Interviewer: The target is L-rhamnose mutarotase from Streptomycetaceae: MRVALHTKVRADRVAEYEAAHREVPEELTAAIRAAGVTEWTIWRSGTDLFHLLDVADYPAMIAELEKLPVNTAWQARMAGLLDVAHDYSADGADASLPVVWEL

The starting binder is an antibody Fv: VH: EVQLVESGAEVKKPGSSVKVSCKASGGRFNTGAISWVRQAPGQGLEWMGRINLRSGVTRYAQKFQGRVTITADESTSTAYMELSSLRSEDTAVYYCARSLQPVLFFLLPYWGQGTTVTVSS VL: QSALTQPASVSGSLGQSVTISCTGTSSNIGKYGFASWYQQHPGKAPNLMIYDTVPASGVSNRFSGSKSGNTASLTISGLQAEDEADYYCSSPASATSLVFGGGTKLTVL

Modelled complex:
């Protein structure tokens, strides 16, 4: 299934966010693939981050990653870079954006 | 906007149980996590456990494992913490606290007002 | 016993700066590279002040965090009377749990 997410980076942390993603730990990427993710791309426009995932079961992927120390360490690092004060209870932060059209 | 309102103060006898409620409002209930944190008189904060509101998965601090049960009811937007086999040292203020994302369970931006539980004979 | 060690008390004069330390281990702060800070006034619930190194939403830039190795620090500049409170650090203690420090009472002189 394809999942589209929208998150935000802090304006003064854009360069650091991009640098961190050039060196994603191999243990984390292995865990992401083991959780059923075949593709994951992040695009940035200003402070907006758009994710597209191809994953077998998105809720199951989240449940698998939540219990891994490497994922908790990565999320702790991201908490310092992302606009977590922005209300992520809205659509697209932790659940897929709705599809409008598909070829 | 996000608000947590806890149930009223309780007085309990040793050996009994207490169940504290935490009603959430503002935003969607089934996102993030709710933690329970207690504070004995004159003491520090002590994390007891949490529930992932989407999956229902719970995690408990080792100290409370076997005595604490954390649950949630989406239909009433309410989380609960039940502590059994109460002792006098369980006298404390019990807080619920909420994170808006389950992977950020370690950040608690929203807190209830606290529920005083007194355990005395 | 808390796995995060804080001084029991610190003090500073109005307008000065203070730093509160939080020393963890390689199993918490050292592993996750993260700490958060909470302020608690008497009779009130804790209030999130710092996540990682920056103030939380609505919190003054007088509050800042830093970290190195197993240690996190809270710095409060331009001390004001209302800064007098208890301060707690917190860190992930495992993939799925968290822990608080023992707390530090800040006195503003």
């Amino acid at each position: 299934m394809r999942v589209a997410l929208h998150t935000k980076v802090r304006a003064d942390r854009v360069a650091e966010y991009e640098a961190a993603h050039r060196e994603v730990p191999e243990e984390l990427t292995a865990a992401i693939r083991a959780a059923g993710v075949t593709e994951w791309t992040i695009w940035r426009s200003g402070t907006d981050l758009f994710h597209l995932l191809d994953v077998a079961d998105y809720p199951a992927m989240i449940a698998e990653l939540e219990k891994l120390p490497v994922n908790t360490a990565w999320q702790a690092r991201m908490a310092g870079l992302l606009d977590v004060a922005h209300d992520y209870s809205a659509d697209g932060a932790d659940a897929s954006l709705p599809v409008v059209w598909e070829l | 906007e996000v608000q947590l309102v806890e149930s009223g103060a309780e007085v309990k006898k040793p050996g009994s149980s207490v169940k504290v409620s935490c009603k959430a409002s503002g935003g969607r209930f089934n996102t993030g996590a709710i933690s329970w944190v207690r504070q004995a008189p004159g003491q520090g904060l002590e994390w007891m456990g949490r529930i992932n509101l989407r999956s229902g998965v719970t995690r408990y601090a080792q100290k409370f494992q076997g005595r604490v049960t954390i649950t949630a009811d989406e239909s009433t937007s309410t989380a609960y913490m039940e502590l059994s086999s109460l002792r006098s040292e369980d006298t404390a203020v019990y807080y619920c606290a909420r994170s808006l994302q389950p992977v950020l369970f370690f950040l608690l931006p929203y807190w209830g007002q606290g529920t005083t539980v007194t355990v005395s004979s | 016993q808390s796995a995060l060690t804080q001084p029991a008390s610190v003090s500073g004069s109005l307008g000065q700066s203070v730093t509160i330390s939080c020393t963890g281990t390689s199993s918490n702060i050292g592993k996750y590279g993260f700490a958060s800070w909470y302020q608690q006034h008497p009779g009130k619930a804790p209030n999130l002040m710092i996540y990682d190194t920056v103030p939380a939403s609505g919190v003054s830039n007088r509050f800042s965090g830093s970290k190195s190795g197993n240690t996190a620090s809270l710095t409060i500049s331009g001390l004001q009377a209302e800064d007098e409170a208890d301060y707690y650090c917190s860190s992930p203690a495992s993939a799925t749990s968290l822990v608080f420090g023992g707390g530090t009472k800040l006195t503003v002189l």

Where do they meet?

Designer: Mainly along the target's helices between Tyr58 and Gly80, the following loop, and Arg10. Heavy-chain CDR-H3 lies against Thr72, Gln75 and Ala76, while the light chain reaches from Pro69 across to Arg10. Numbering is sequential along each chain, and residues without a chain label belong to the target. Every structure and outcome here is computed, so the verdicts reflect a model's assessment of the interface rather than a measurement.

Interviewer: Call the best design so far the reference. How does heavy-chain F106Y compare with the start?

Designer: It is predicted to impair binding. Heavy-chain Phe106 rests against Thr72, Gln75 and Ala76. Tyrosine adds a hydroxyl that may be hard to accommodate there, but the mutant cannot be placed reliably on the target, so that is conjecture. The start remains the reference.

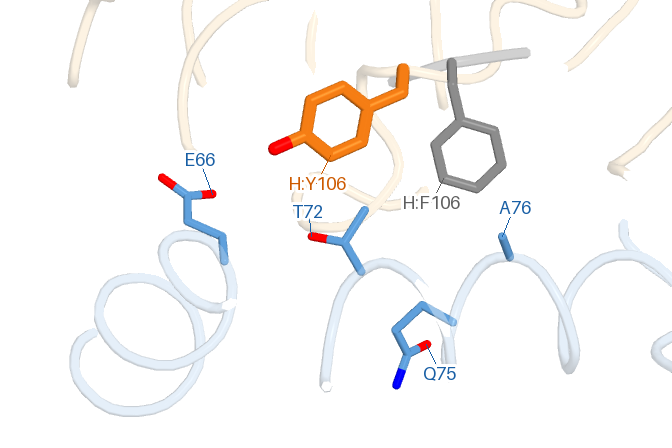
Heavy-chain F106Y, with the old side chain gray, the new one orange, and target Glu66, Thr72, Gln75 and Ala76 blue. The close-ups each come from a single predicted structure, whose polar contacts are dashed; the discussion ignores those that don't recur across predictions.

Interviewer: What about heavy-chain L53R + heavy-chain V103L + light-chain A95N?

Designer: That mutant comes out far ahead in the prediction and becomes the reference. Heavy-chain Val103 touches only Gln75, whereas leucine also reaches Ile62, Leu65 and Glu66. Heavy-chain position 53 makes no consistent contact either way, and light-chain Asn95 gives up alanine's packing and backbone hydrogen bond to Thr72. Better filling by leucine is the likeliest explanation, though the edits are not separated.

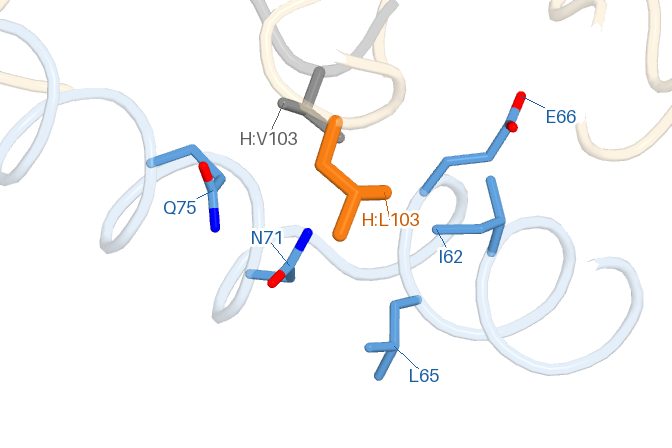
Heavy-chain V103L beside target Ile62, Leu65, Glu66, Asn71 and Gln75.

Interviewer: And light-chain V54N?

Designer: It is predicted to improve binding and is carried forward. Valine in this CDR-L2 position simply leans on Arg10. Asparagine keeps that contact and adds hydrogen bonds to Arg10 and the Gly80 backbone. An amide can both donate and accept hydrogen bonds, which seems to suit this polar spot.

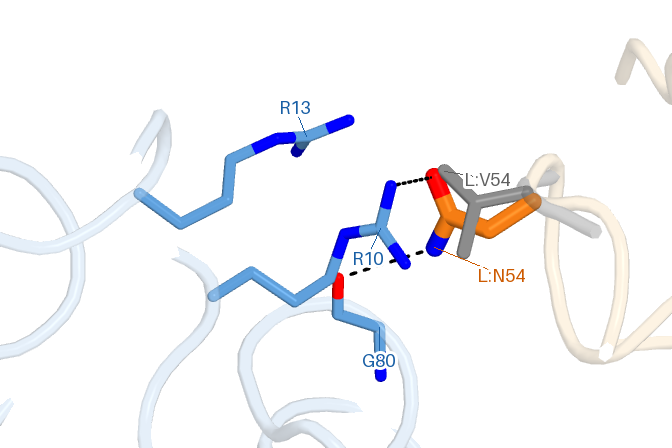
Light-chain V54N beside target Arg10, Arg13 and Gly80.

Interviewer: How does heavy-chain R54Y + light-chain Y32E fare?

Designer: It is inferior by the score, so neither edit stays. The new CDR-H2 tyrosine retains arginine's contacts with Tyr58 and Ile62 and adds Pro59. In CDR-L1, glutamate hydrogen-bonds to the Ala73 backbone but loses the old ring's contact with Thr72. That loss may matter, although light-chain Tyr51 also drops its bond to the Leu82 backbone.

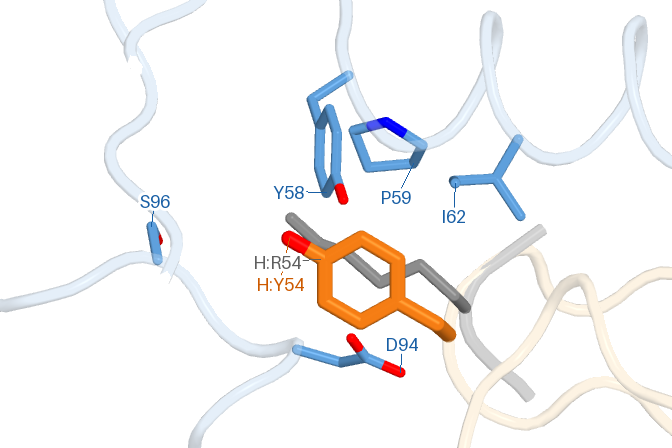
Heavy-chain R54Y with target Tyr58, Pro59, Ile62 and Asp94.

Interviewer: Take heavy-chain Y110H + light-chain Y51Q + light-chain P55Y.

Designer: Together they are predicted to be harmless, with no gain, and the reference stands. Light-chain Gln51 bonds to the Ala79 and Leu82 backbones but lacks tyrosine's packing and its bond to Arg10. Heavy-chain His110 and light-chain Tyr55 replace glancing contacts with hydrogen bonds to Ala85 and Arg10 respectively, each involving backbone. Gains and losses may cancel.

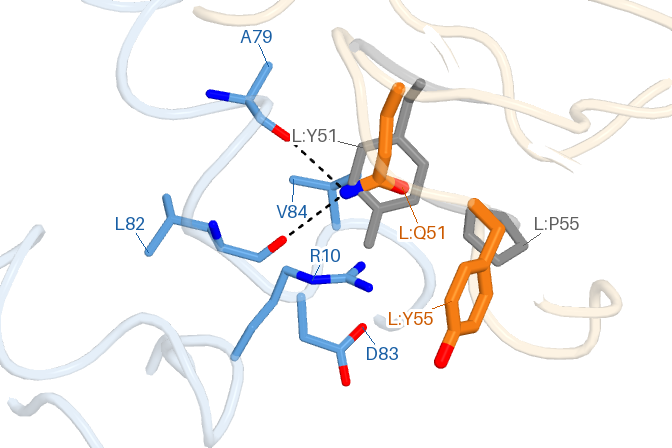
Light-chain Y51Q + light-chain P55Y with target Arg10, Ala79, Leu82 and Val84.

Interviewer: What happens with heavy-chain T31Q + heavy-chain V57Y + heavy-chain F106I?

Designer: The mutant comes out behind in the prediction and is set aside. Heavy-chain Ile106 keeps Ala76 but loses the ring's contacts with Thr72 and Gln75. Heavy-chain Gln31 only grazes Asp94, where threonine packs, while heavy-chain Tyr57 adds Lys67. The missing ring is a plausible cause, but the other edits could contribute.

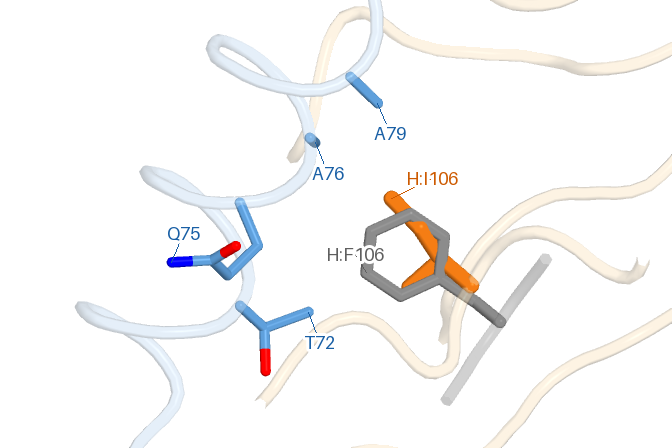
Heavy-chain F106I with target Thr72, Gln75, Ala76 and Ala79.

Interviewer: And heavy-chain F106L alone?

Designer: It is predicted to impair binding greatly, so phenylalanine stays. Leucine still meets Gln75 and Ala76, but both it and neighbouring heavy-chain Phe105 lose Thr72. New hydrogen bonds elsewhere do not compensate. Hydrophobicity alone appears insufficient: taken with tyrosine and isoleucine, this suggests a preference for a flat ring without a polar tip.

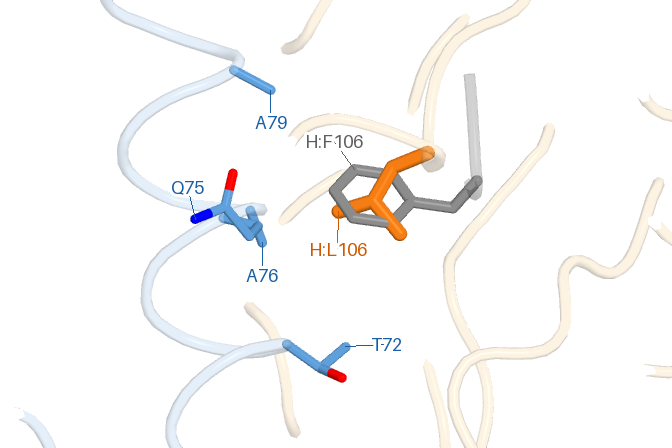
Heavy-chain F106L with target Thr72, Gln75, Ala76 and Ala79.

Interviewer: What does heavy-chain S55N + light-chain N54D do?

Designer: The pair is predicted to be harmful and is dropped. Heavy-chain Ser55 sits against Ile62 and Ala63 and hydrogen-bonds to Glu66, while asparagine shifts to Pro59. Light-chain Asp54 forms salt bridges with Arg10 and Arg13 but loses the Gly80 backbone bond, probably because a carboxylate cannot donate. Either edit could be responsible.

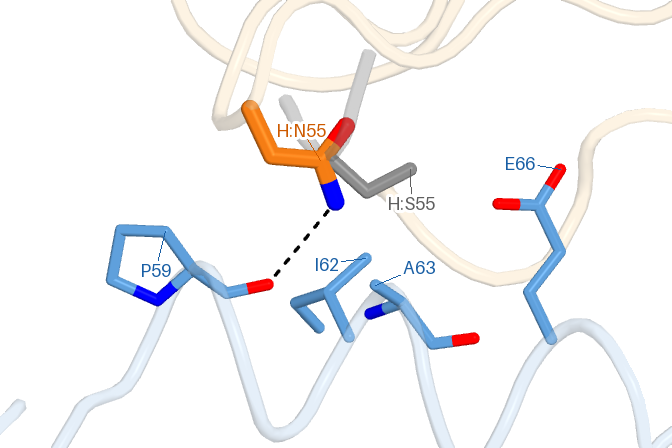
Heavy-chain S55N beside target Pro59, Ile62, Ala63 and Glu66.

Interviewer: How about heavy-chain R54V + light-chain N95A?

Designer: This mutant is superior by the score and becomes the reference. Heavy-chain Val54 adds Pro59 to arginine's contacts with Tyr58 and Ile62, a largely nonpolar patch. Light-chain Ala95, unlike asparagine, touches Pro69 and bonds through its backbone to Thr72. Glu66 meanwhile trades hydrogen bonds for a salt bridge with heavy-chain Arg59. Both edits may contribute.

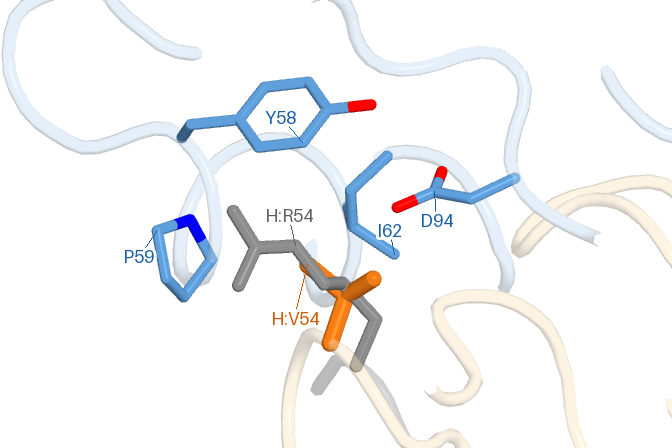
Heavy-chain R54V with target Tyr58, Pro59, Ile62 and Asp94.

Interviewer: Then heavy-chain V54Y + light-chain S57F?

Designer: It comes out level in the prediction, leaving the reference unchanged. Heavy-chain Tyr54 keeps only Tyr58 of valine's partners, while light-chain Phe57 reaches His86, where serine has no lasting contact. One edit may offset the other, or both positions may be tolerant.

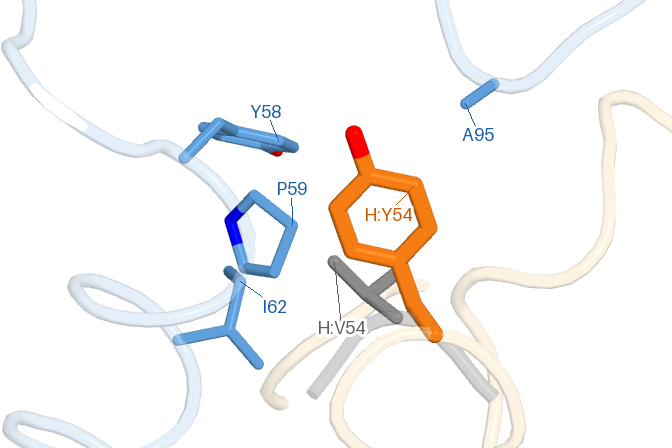
Heavy-chain V54Y with target Tyr58, Pro59, Ile62 and Ala95.

Interviewer: What about light-chain K31F + light-chain A95E?

Designer: Predicted binding is about the same, and neither is adopted. Light-chain Phe31 settles against Pro69, which lysine only brushes. Light-chain Glu95 loses alanine's backbone bond to Thr72 and most of its Pro69 contact. The new ring may compensate, and that bond appears dispensable, as the earlier asparagine mutant also suggests.

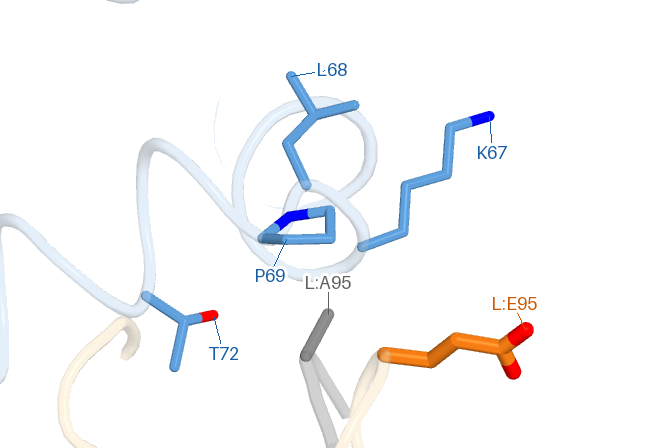
Light-chain A95E beside target Lys67, Leu68, Pro69 and Thr72.

Interviewer: And light-chain P92G?

Designer: It falls far behind in the prediction, so proline stays. This CDR-L3 proline touches Thr72, whereas glycine makes no stable contact. Heavy-chain Phe105 also loses Thr72, and light-chain Phe34 loses Ala79. Proline restricts the backbone and glycine frees it, so the edit may loosen the support for nearby aromatic side chains.

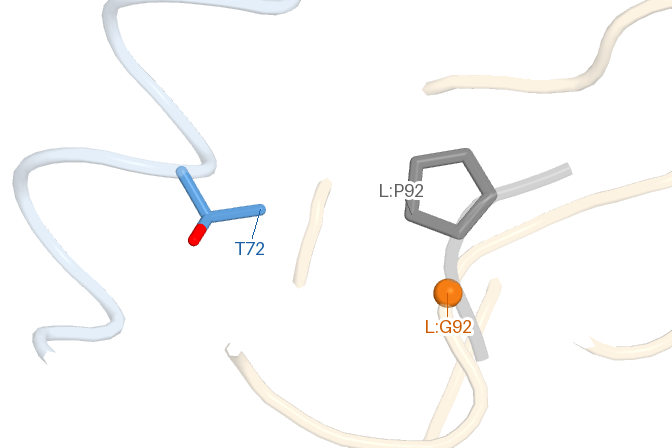
Light-chain P92G beside target Thr72.

Interviewer: How does heavy-chain L103F + light-chain P55R fare?

Designer: The pair is predicted to be helpful and gives the new reference. Heavy-chain Phe103 keeps leucine's partners and adds Asn71. Light-chain Arg55 bonds to Arg10 through its backbone, where proline makes no regular contact, so its charge may be incidental. The heavy chain's N-terminus also engages Asp87. Fuller packing and the added bonds could each matter.

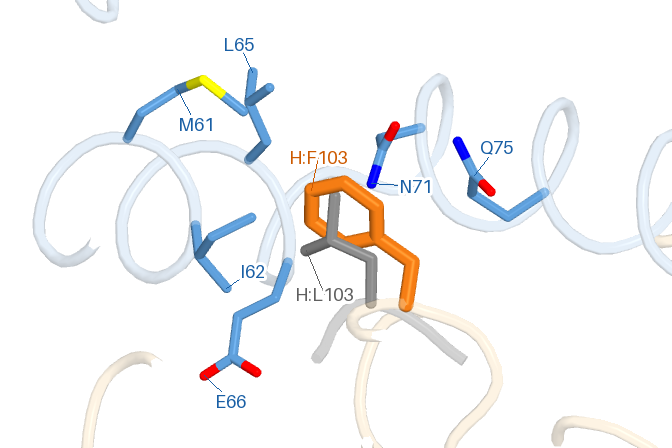
Heavy-chain L103F with target Ile62, Leu65, Glu66, Asn71 and Gln75.

Interviewer: What happens with heavy-chain L107Y + light-chain Y32L + light-chain D52N?

Designer: That mutant is far inferior by the score and is discarded. Light-chain Leu32 retains Thr72 but loses tyrosine's contact with Ala73. Heavy-chain position 107 still touches Val84, and light-chain position 52 still touches Gly80. The recently gained Asp87 contacts disappear, but these changes do not clearly explain so large a drop.

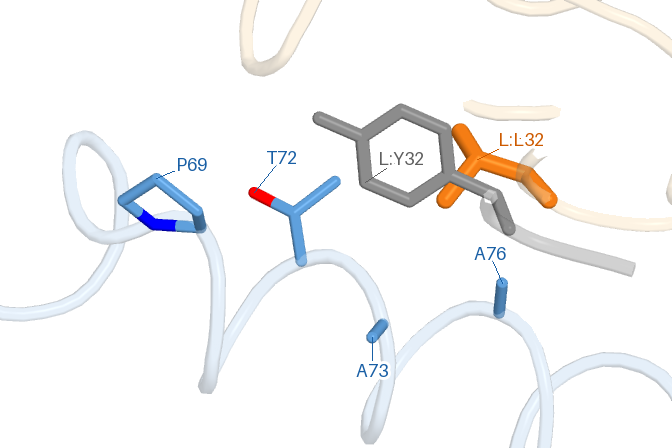
Light-chain Y32L with target Pro69, Thr72, Ala73 and Ala76.

Interviewer: And heavy-chain T31N + light-chain Y51K?

Designer: It is predicted to impair binding, and the reference holds. Light-chain Tyr51, a framework residue, hydrogen-bonds to Arg10 and covers Ala79 and Val84. Lysine keeps only the Leu82 backbone bond and brings a positive charge near Arg10. Repulsion and lost packing are plausible causes, though heavy-chain Asn31 also loses threonine's contact with target Ala95.

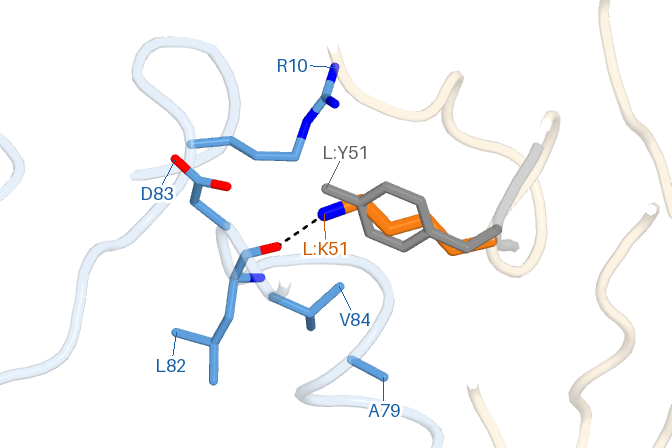
Light-chain Y51K with target Arg10, Ala79, Leu82 and Val84.

Interviewer: Which design is best overall?

Designer: The reference that emerges from heavy-chain L103F + light-chain P55R, which is far ahead of the start in the prediction and has a confidently modelled interface. Its net edits are heavy-chain L53R + heavy-chain R54V + heavy-chain V103F + light-chain V54N + light-chain P55R.

Its sequence is: VH: EVQLVESGAEVKKPGSSVKVSCKASGGRFNTGAISWVRQAPGQGLEWMGRINRVSGVTRYAQKFQGRVTITADESTSTAYMELSSLRSEDTAVYYCARSLQPFLFFLLPYWGQGTTVTVSS VL: QSALTQPASVSGSLGQSVTISCTGTSSNIGKYGFASWYQQHPGKAPNLMIYDTNRASGVSNRFSGSKSGNTASLTISGLQAEDEADYYCSSPASATSLVFGGGTKLTVL

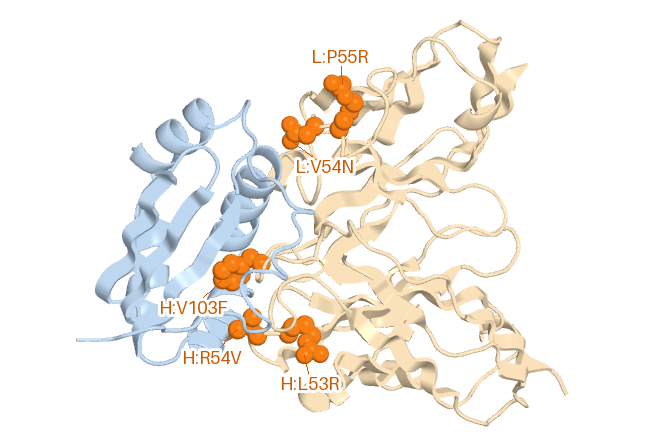
The final complex, with the target pale blue, the binder pale orange, and side chains that differ from the start as orange spheres.

Interviewer: So what does this target want from a binder?

Designer: The predictions favor a hydrophobic CDR-H3 against the helices: heavy-chain Phe106 over Thr72, Gln75 and Ala76, and probably a large nonpolar residue at heavy-chain 103, reaching Ile62 and Leu65. They also favor light-chain Pro92 beside Thr72, and an amide at light-chain 54 to link Arg10 with the Gly80 backbone. With less certainty, because the evidence comes from combined edits, they favor tyrosines at light-chain 32 and 51 and a compact nonpolar residue at heavy-chain 54. Light-chain 95 appears more forgiving.

They argue against tyrosine or an aliphatic replacement at heavy-chain 106, glycine at light-chain 92 and, tentatively, a positive charge at light-chain 51. Extra hydrogen bonds or salt bridges do not guarantee better predicted binding, especially when packing against the helices is lost.